Client: The target is a Clan AA aspartic protease from Planctomycetota, or possibly one domain of it: MTGSSGMIEGRIDNNVEAFVDLEIQLDDTTHTIAFLVDTGFNGFLSIPFRLVHQLGLPLSDVQQGVTADGRSSFFDTVELTVIWHGNPLTVQAQVLDEPLLGTRLLRGSKIEAAWIQGGMFQIELILDG

The starting binder is an antibody Fv: VH: EVQLVESGGGVVQPGRSLRLSCAASGFTFSGYVMHWVRQAPGKGPEWVAVINGRINKKHSADSVKGRFTISRDNSFNTLYLQMNSLGPEDTAVYYCAREGLEPLTRSEPPEEAFWGQGTLVTVSS VL: QSVLTQPPSVSGAPGQRVTISCTGSSSNIGDDDYIHWYQQLPGRAPKLLIFDNNKRPSGVPDRFSGSKSGTSASLAITGLQTEDEAYYYCQSSNYRLWRHVFGGGTKVTVL

Where do they meet?

Consultant: Mainly at a target helix carrying Phe49, Arg50, His53 and Gln54, with neighboring loops and strands. Both antibody chains touch the helix, and heavy-chain CDR-H3 also reaches the target strand around Ile33. Numbering is sequential along each chain. Every binding verdict, like every structure here, comes from computation rather than measurement.

Client: Does heavy-chain I55V outperform the starting design, our first baseline?

Consultant: No, it is predicted to underperform. Heavy-chain Ile55, in CDR-H2, rests against target Gly56, whereas the shorter valine has no lasting contact. Heavy-chain Arg54 and Asn56 gain contacts with that glycine, apparently without making up the loss.

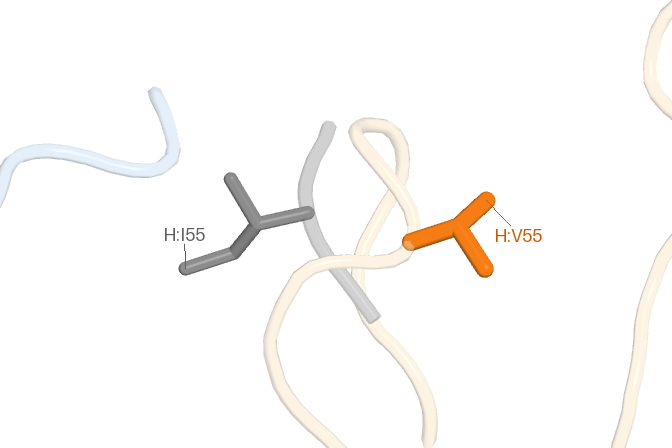
Heavy-chain I55V, with the old binder laid onto the new pose: old side chains are gray, new ones orange and target residues blue, though none is near enough to draw here. Only one of the repeated predictions is pictured each time, with dashes for its possible hydrogen bonds; the text goes by what most predictions agree on, which may be fewer bonds.

Client: Is heavy-chain E102Q good or bad news for binding?

Consultant: Good news: predicted binding rises. This CDR-H3 position gives up its salt bridge to target Arg50, but still lies against it and keeps a backbone hydrogen bond to target Gln54. Glutamine also touches target Leu51, and heavy-chain Leu104 gains target His31. A neutral amide may sit more comfortably beside nonpolar leucine. E102Q joins the baseline.

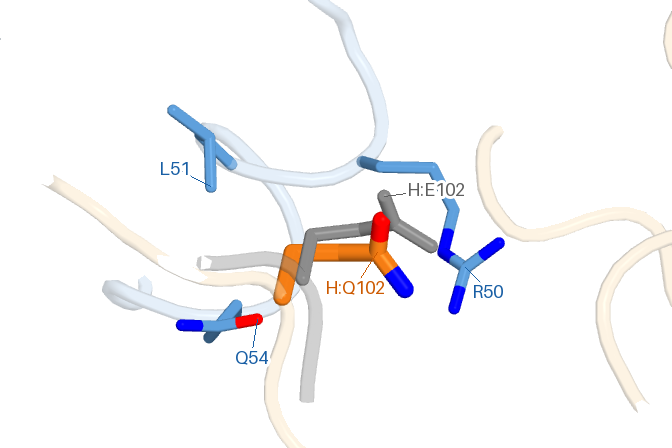
Heavy-chain E102Q with target Arg50, Leu51 and Gln54.

Client: Would light-chain D52Y make binding worse or better?

Consultant: Much worse, by prediction. Light-chain Asp52, in CDR-L2, forms a salt bridge with target Arg50, and the variant cannot be placed reliably on the target. Replacing that charge partner with a bulky neutral ring is the likely problem.

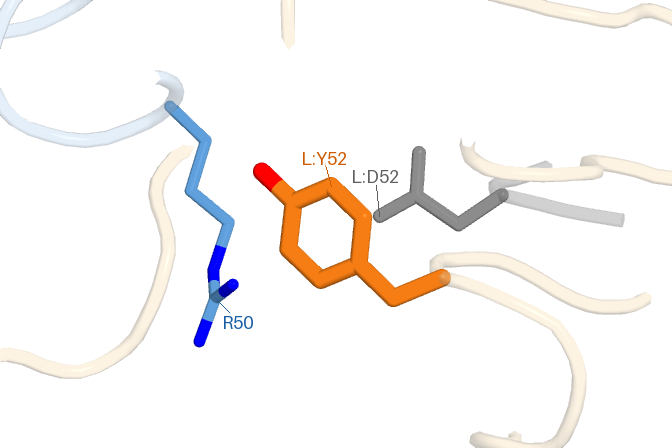
Light-chain D52Y with target Arg50.

Client: Briefly, what about heavy-chain R54F+T105M with light-chain Y95E+W98T?

Consultant: They severely impair predicted binding. In the baseline, heavy-chain Arg54 pairs with target Asp27, and heavy-chain Thr105 lies along target Thr32 and Ile33. Light-chain Tyr95 and Trp98, in CDR-L3, both touch target His53. No dependable pose emerges, and this trial cannot apportion the blame.

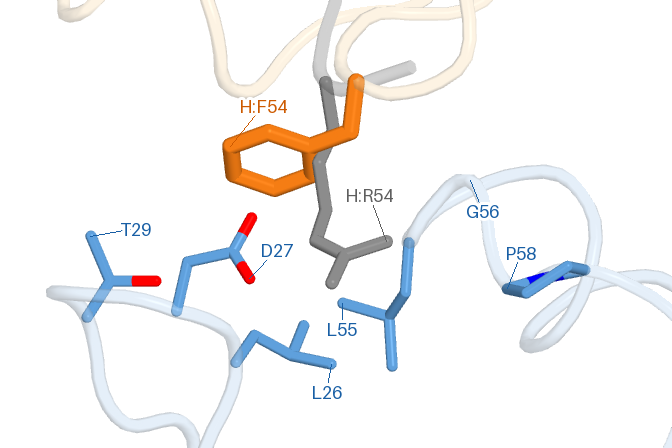
Heavy-chain R54F with target residues including Leu26, Asp27 and Gly56.

Client: Does light-chain R96A outperform the baseline?

Consultant: No, it underperforms in the predictions. Light-chain Arg96 leans on target Phe49 and forms a salt bridge with target Asp76. Alanine keeps only the phenylalanine contact, which suggests the charge pair is useful.

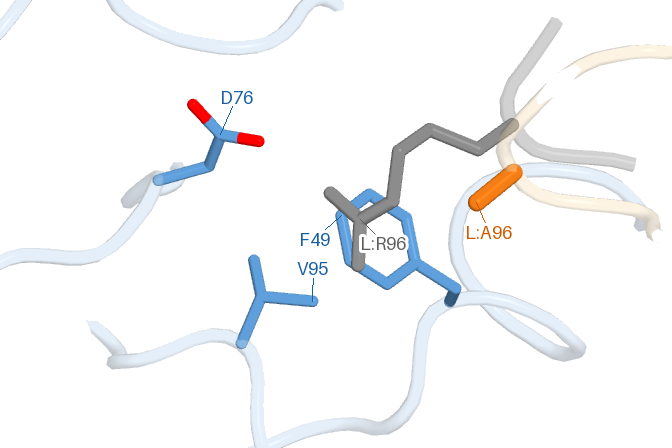
Light-chain R96A with target Phe49, Asp76 and Val95.

Client: Is heavy-chain V33I+N52Q with light-chain Y95R+R96I good or bad news?

Consultant: Bad news: predicted binding suffers greatly. In the baseline, heavy-chain Val33 and Asn52 and light-chain Tyr95 all meet target His53. The substitutions also remove the charge partner of target Asp76 and put a positive charge near target Arg50. Either could hurt, but the pose is uncertain and no cause is isolated.

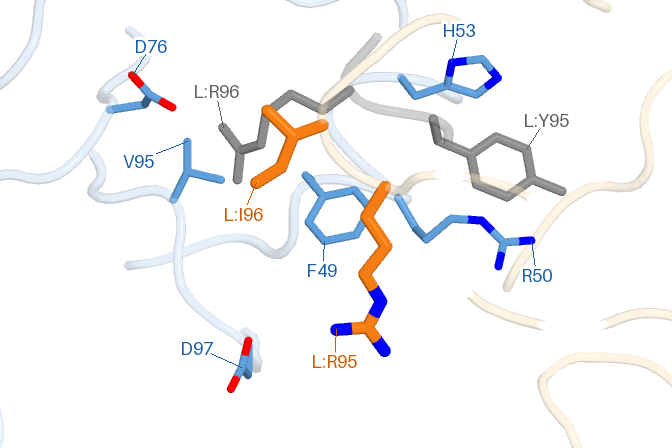
Light-chain Y95R+R96I laid onto the earlier design's pose, with target residues including Phe49, Arg50, His53 and Asp76.

Client: Hypothetically, would heavy-chain N52F bind worse or better?

Consultant: Worse, as modelled. Heavy-chain Asn52, in CDR-H2, hydrogen-bonds to the backbone of target His53. Phenylalanine presses against target His53 and Gly56 but cannot make that bond. Heavy-chain Arg54 also loses its salt bridge to target Asp27 and its hydrogen bond to target Gly56, so the ring may disturb its neighbor.

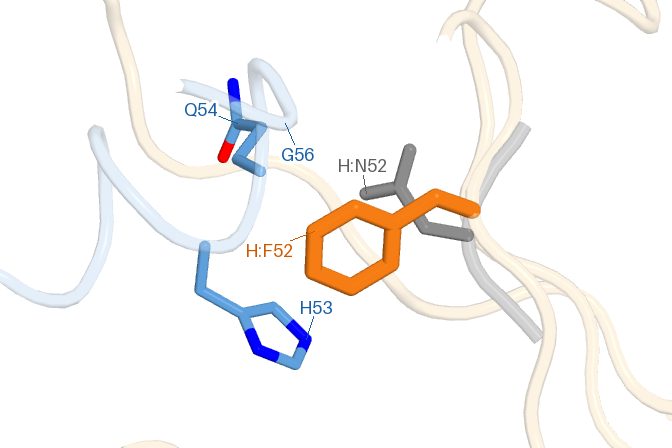
Heavy-chain N52F with target His53, Gln54 and Gly56.

Client: In short, what does heavy-chain L104I do?

Consultant: It sharply impairs predicted binding. Heavy-chain Leu104 nestles among target His31, Ile33 and Leu51, and isoleucine reaches only Ile33 of these, though the backbone hydrogen bond with target Ala34 survives. Branching closer to the backbone probably fits this spot poorly. Neighboring contacts shift too, and even a new salt bridge from heavy-chain Arg106 to target Glu17 does not compensate.

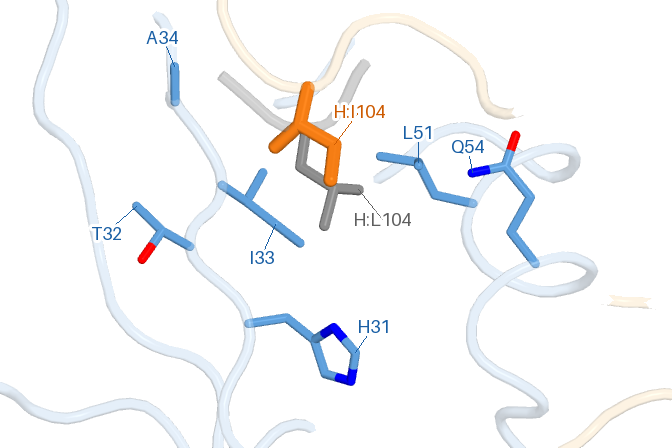
Heavy-chain L104I with target residues including His31, Ile33, Ala34 and Leu51.

Client: Does heavy-chain N52R outperform the baseline?

Consultant: No, it is expected to underperform. Arginine preserves the bond to the target His53 backbone, and heavy-chain Gly100 gains a backbone hydrogen bond to target Arg50. Yet heavy-chain Arg54 loses the same links as with phenylalanine, again suggesting that a large side chain here unsettles it.

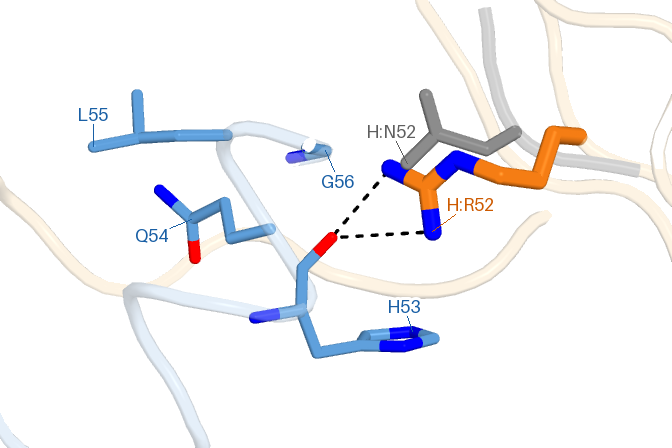
Heavy-chain N52R with target His53, Gln54, Leu55 and Gly56.

Client: What is the news on heavy-chain R54I?

Consultant: Predicted binding suffers badly. In the baseline, heavy-chain Arg54 touches target Leu26, pairs with target Asp27 and hydrogen-bonds to the target Gly56 backbone. Isoleucine can supply neither polar interaction, which may be why no trustworthy pose appears.

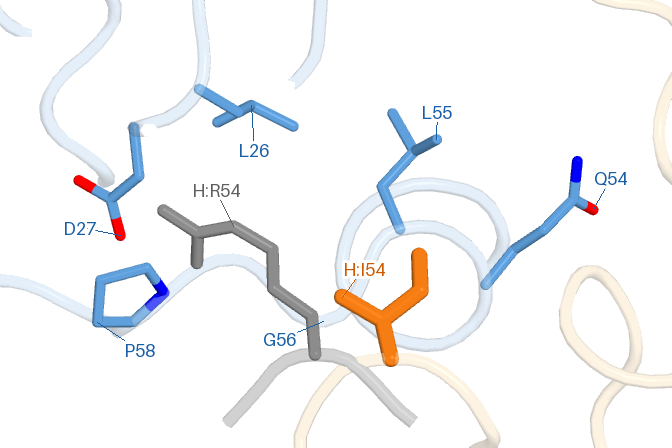
Heavy-chain R54I with target residues including Leu26, Asp27 and Gly56.

Client: Would heavy-chain N52Y+E99L with light-chain Y34H+R96M be worse or better?

Consultant: Far worse in prediction, with no reliable pose. The original heavy-chain Asn52 and Glu99 hydrogen-bond to target His53, light-chain Tyr34 lies against target Arg50, and light-chain Arg96 pairs with target Asp76. Losing several polar partners is a plausible cause, but their separate effects are unknown.

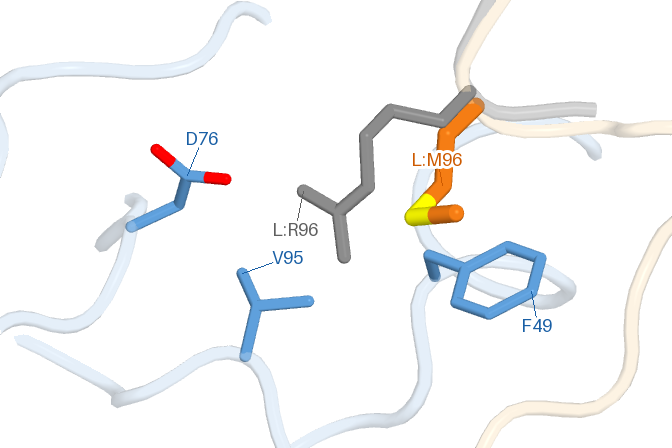
Light-chain R96M laid onto the earlier design's pose, with target Phe49, Asp76 and Val95.

Client: Briefly, light-chain Y34N and binding?

Consultant: It impairs modelled binding. Light-chain Tyr34, in CDR-L1, flanks target Arg50, while asparagine makes no persistent contact. It probably lacks the ring's reach and broad surface. The baseline still carries only heavy-chain E102Q.

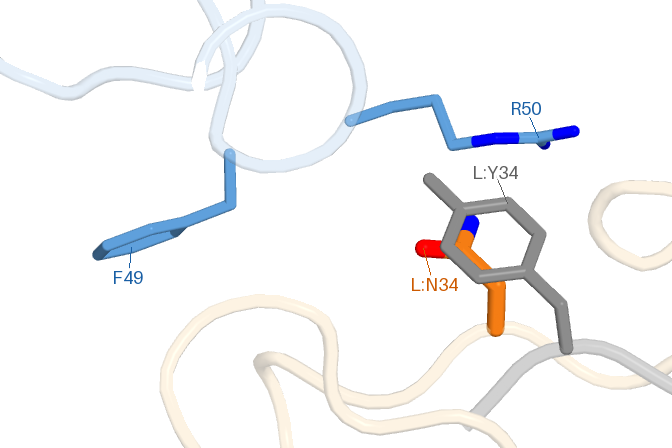
Light-chain Y34N with target Phe49 and Arg50.

Client: Does heavy-chain N52Q alone outperform the baseline?

Consultant: Yes, it is predicted to outperform, and it is carried forward. Glutamine bonds to the target His53 backbone just as asparagine does, so the contacts do not explain the gain. The earlier losing combination contains this same substitution, showing how a group can hide a useful member.

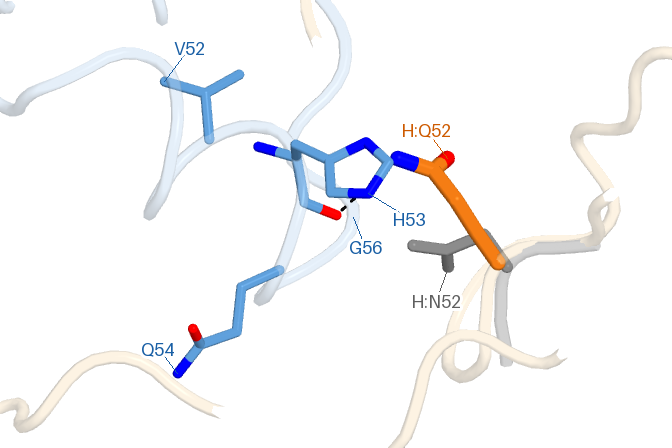
Heavy-chain N52Q with target Val52, His53, Gln54 and Gly56.

Client: Is heavy-chain G31S good or bad news?

Consultant: Neutral news: predicted binding is about the same. Glycine at this CDR-H1 position makes no stable contact, and serine only grazes target Gln54. The baseline keeps glycine.

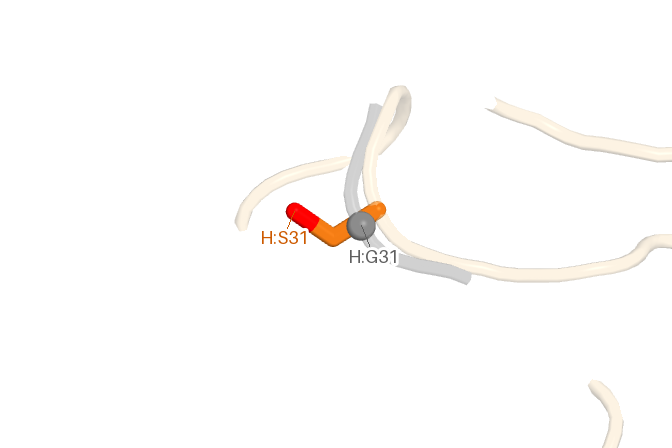
Heavy-chain G31S, with no target residue near enough to draw.

Client: Would heavy-chain I55T make binding worse or better?

Consultant: Neither, by prediction, so isoleucine stays. Threonine retains the contact with target Gly56 that the similarly sized valine loses. Keeping that contact may matter more than size or hydrophobicity.

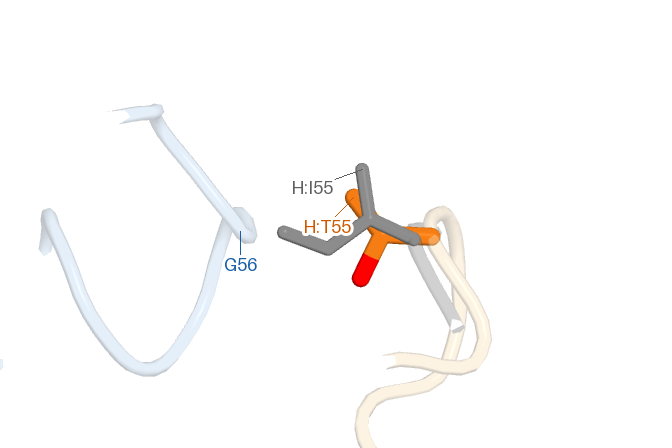
Heavy-chain I55T with target Gly56.

Client: In brief, what does heavy-chain L101P do?

Consultant: It greatly impairs predicted binding. Heavy-chain Leu101 rests on target Gln54, which proline only brushes here, and heavy-chain Leu104 loses target Ile33. Proline restricts the backbone and may, in this sequence context, shift CDR-H3 unfavorably.

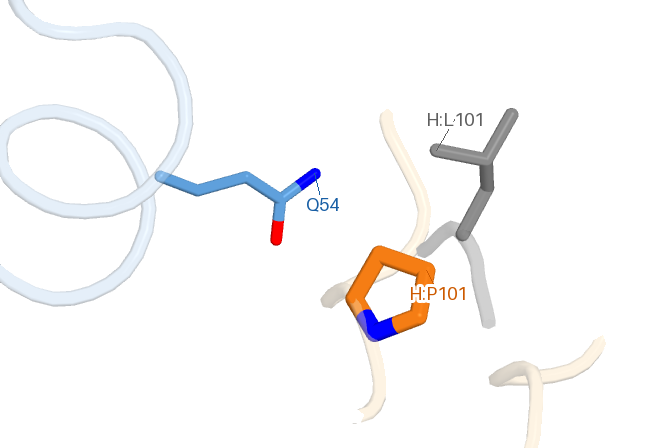
Heavy-chain L101P with target Gln54.

Client: Does heavy-chain G100T+L101P with light-chain P57A+H100Q outperform the baseline?

Consultant: Yes, it outperforms in prediction and becomes the baseline. Where heavy-chain Gly100 only skims target Gln54, threonine makes a backbone hydrogen bond to target Arg50, and heavy-chain Pro101 now sits against target Gln54. Heavy-chain Glu99 gains a salt bridge to target Arg50, and heavy-chain Thr105 gains target Asp21 and Ile33. Neither light-chain position has a steady target contact before or after. Threonine may help the loop accommodate proline, but this trial cannot credit any one substitution.

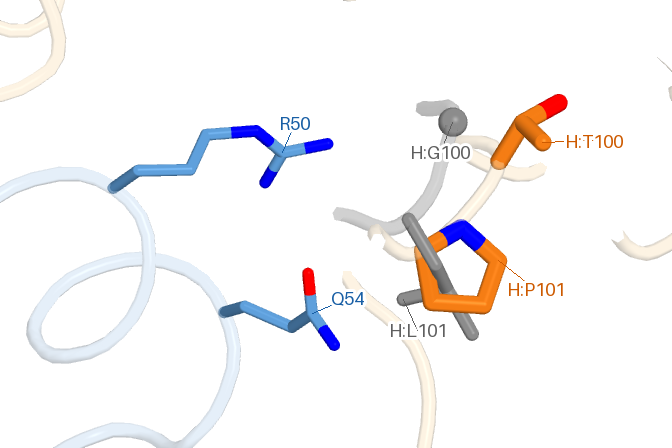
Heavy-chain G100T+L101P with target Arg50 and Gln54.

Client: Which design is best overall?

Consultant: The one carrying heavy-chain N52Q+G100T+L101P+E102Q and light-chain P57A+H100Q. It has a confidently modelled interface and is predicted to bind far better than the start: VH: EVQLVESGGGVVQPGRSLRLSCAASGFTFSGYVMHWVRQAPGKGPEWVAVIQGRINKKHSADSVKGRFTISRDNSFNTLYLQMNSLGPEDTAVYYCARETPQPLTRSEPPEEAFWGQGTLVTVSS VL: QSVLTQPPSVSGAPGQRVTISCTGSSSNIGDDDYIHWYQQLPGRAPKLLIFDNNKRASGVPDRFSGSKSGTSASLAITGLQTEDEAYYYCQSSNYRLWRQVFGGGTKVTVL

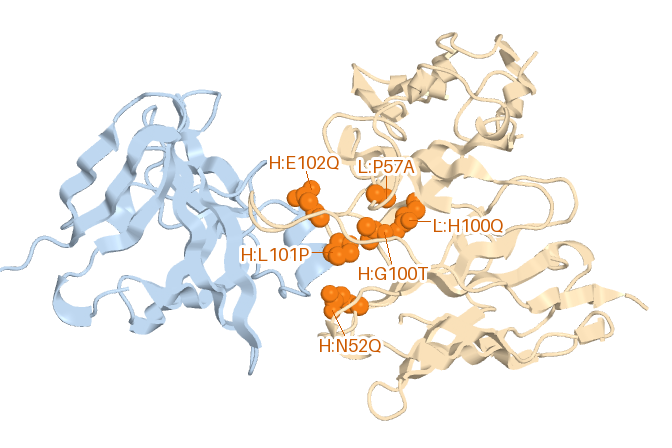
The final complex, with the target pale blue, the binder pale orange and side chains that differ from the start as orange spheres.

Client: So what does this target want from a binder?

Consultant: The predictions favor surrounding its helix with acidic and aromatic partners. Target Arg50 takes salt bridges from light-chain Asp52 and heavy-chain Glu99, with light-chain Tyr34 and Tyr95 alongside, although neutral glutamine is preferred at heavy-chain position 102. Target His53 meets heavy-chain Val33 and Glu99 and light-chain Tyr95 and Trp98. Its backbone is best served by an amide at heavy-chain position 52, especially glutamine.

Around that center, they favor heavy-chain Arg54 and light-chain Arg96 facing target Asp27 and Asp76, respectively. They also favor leucine's particular shape at heavy-chain position 104, and isoleucine or threonine at heavy-chain position 55.

They discourage removing those arginines or light-chain Asp52, shrinking light-chain Tyr34, and putting phenylalanine or arginine at heavy-chain position 52. Heavy-chain Pro101 is favored only with its accompanying substitutions, so changes to that loop are best judged in context.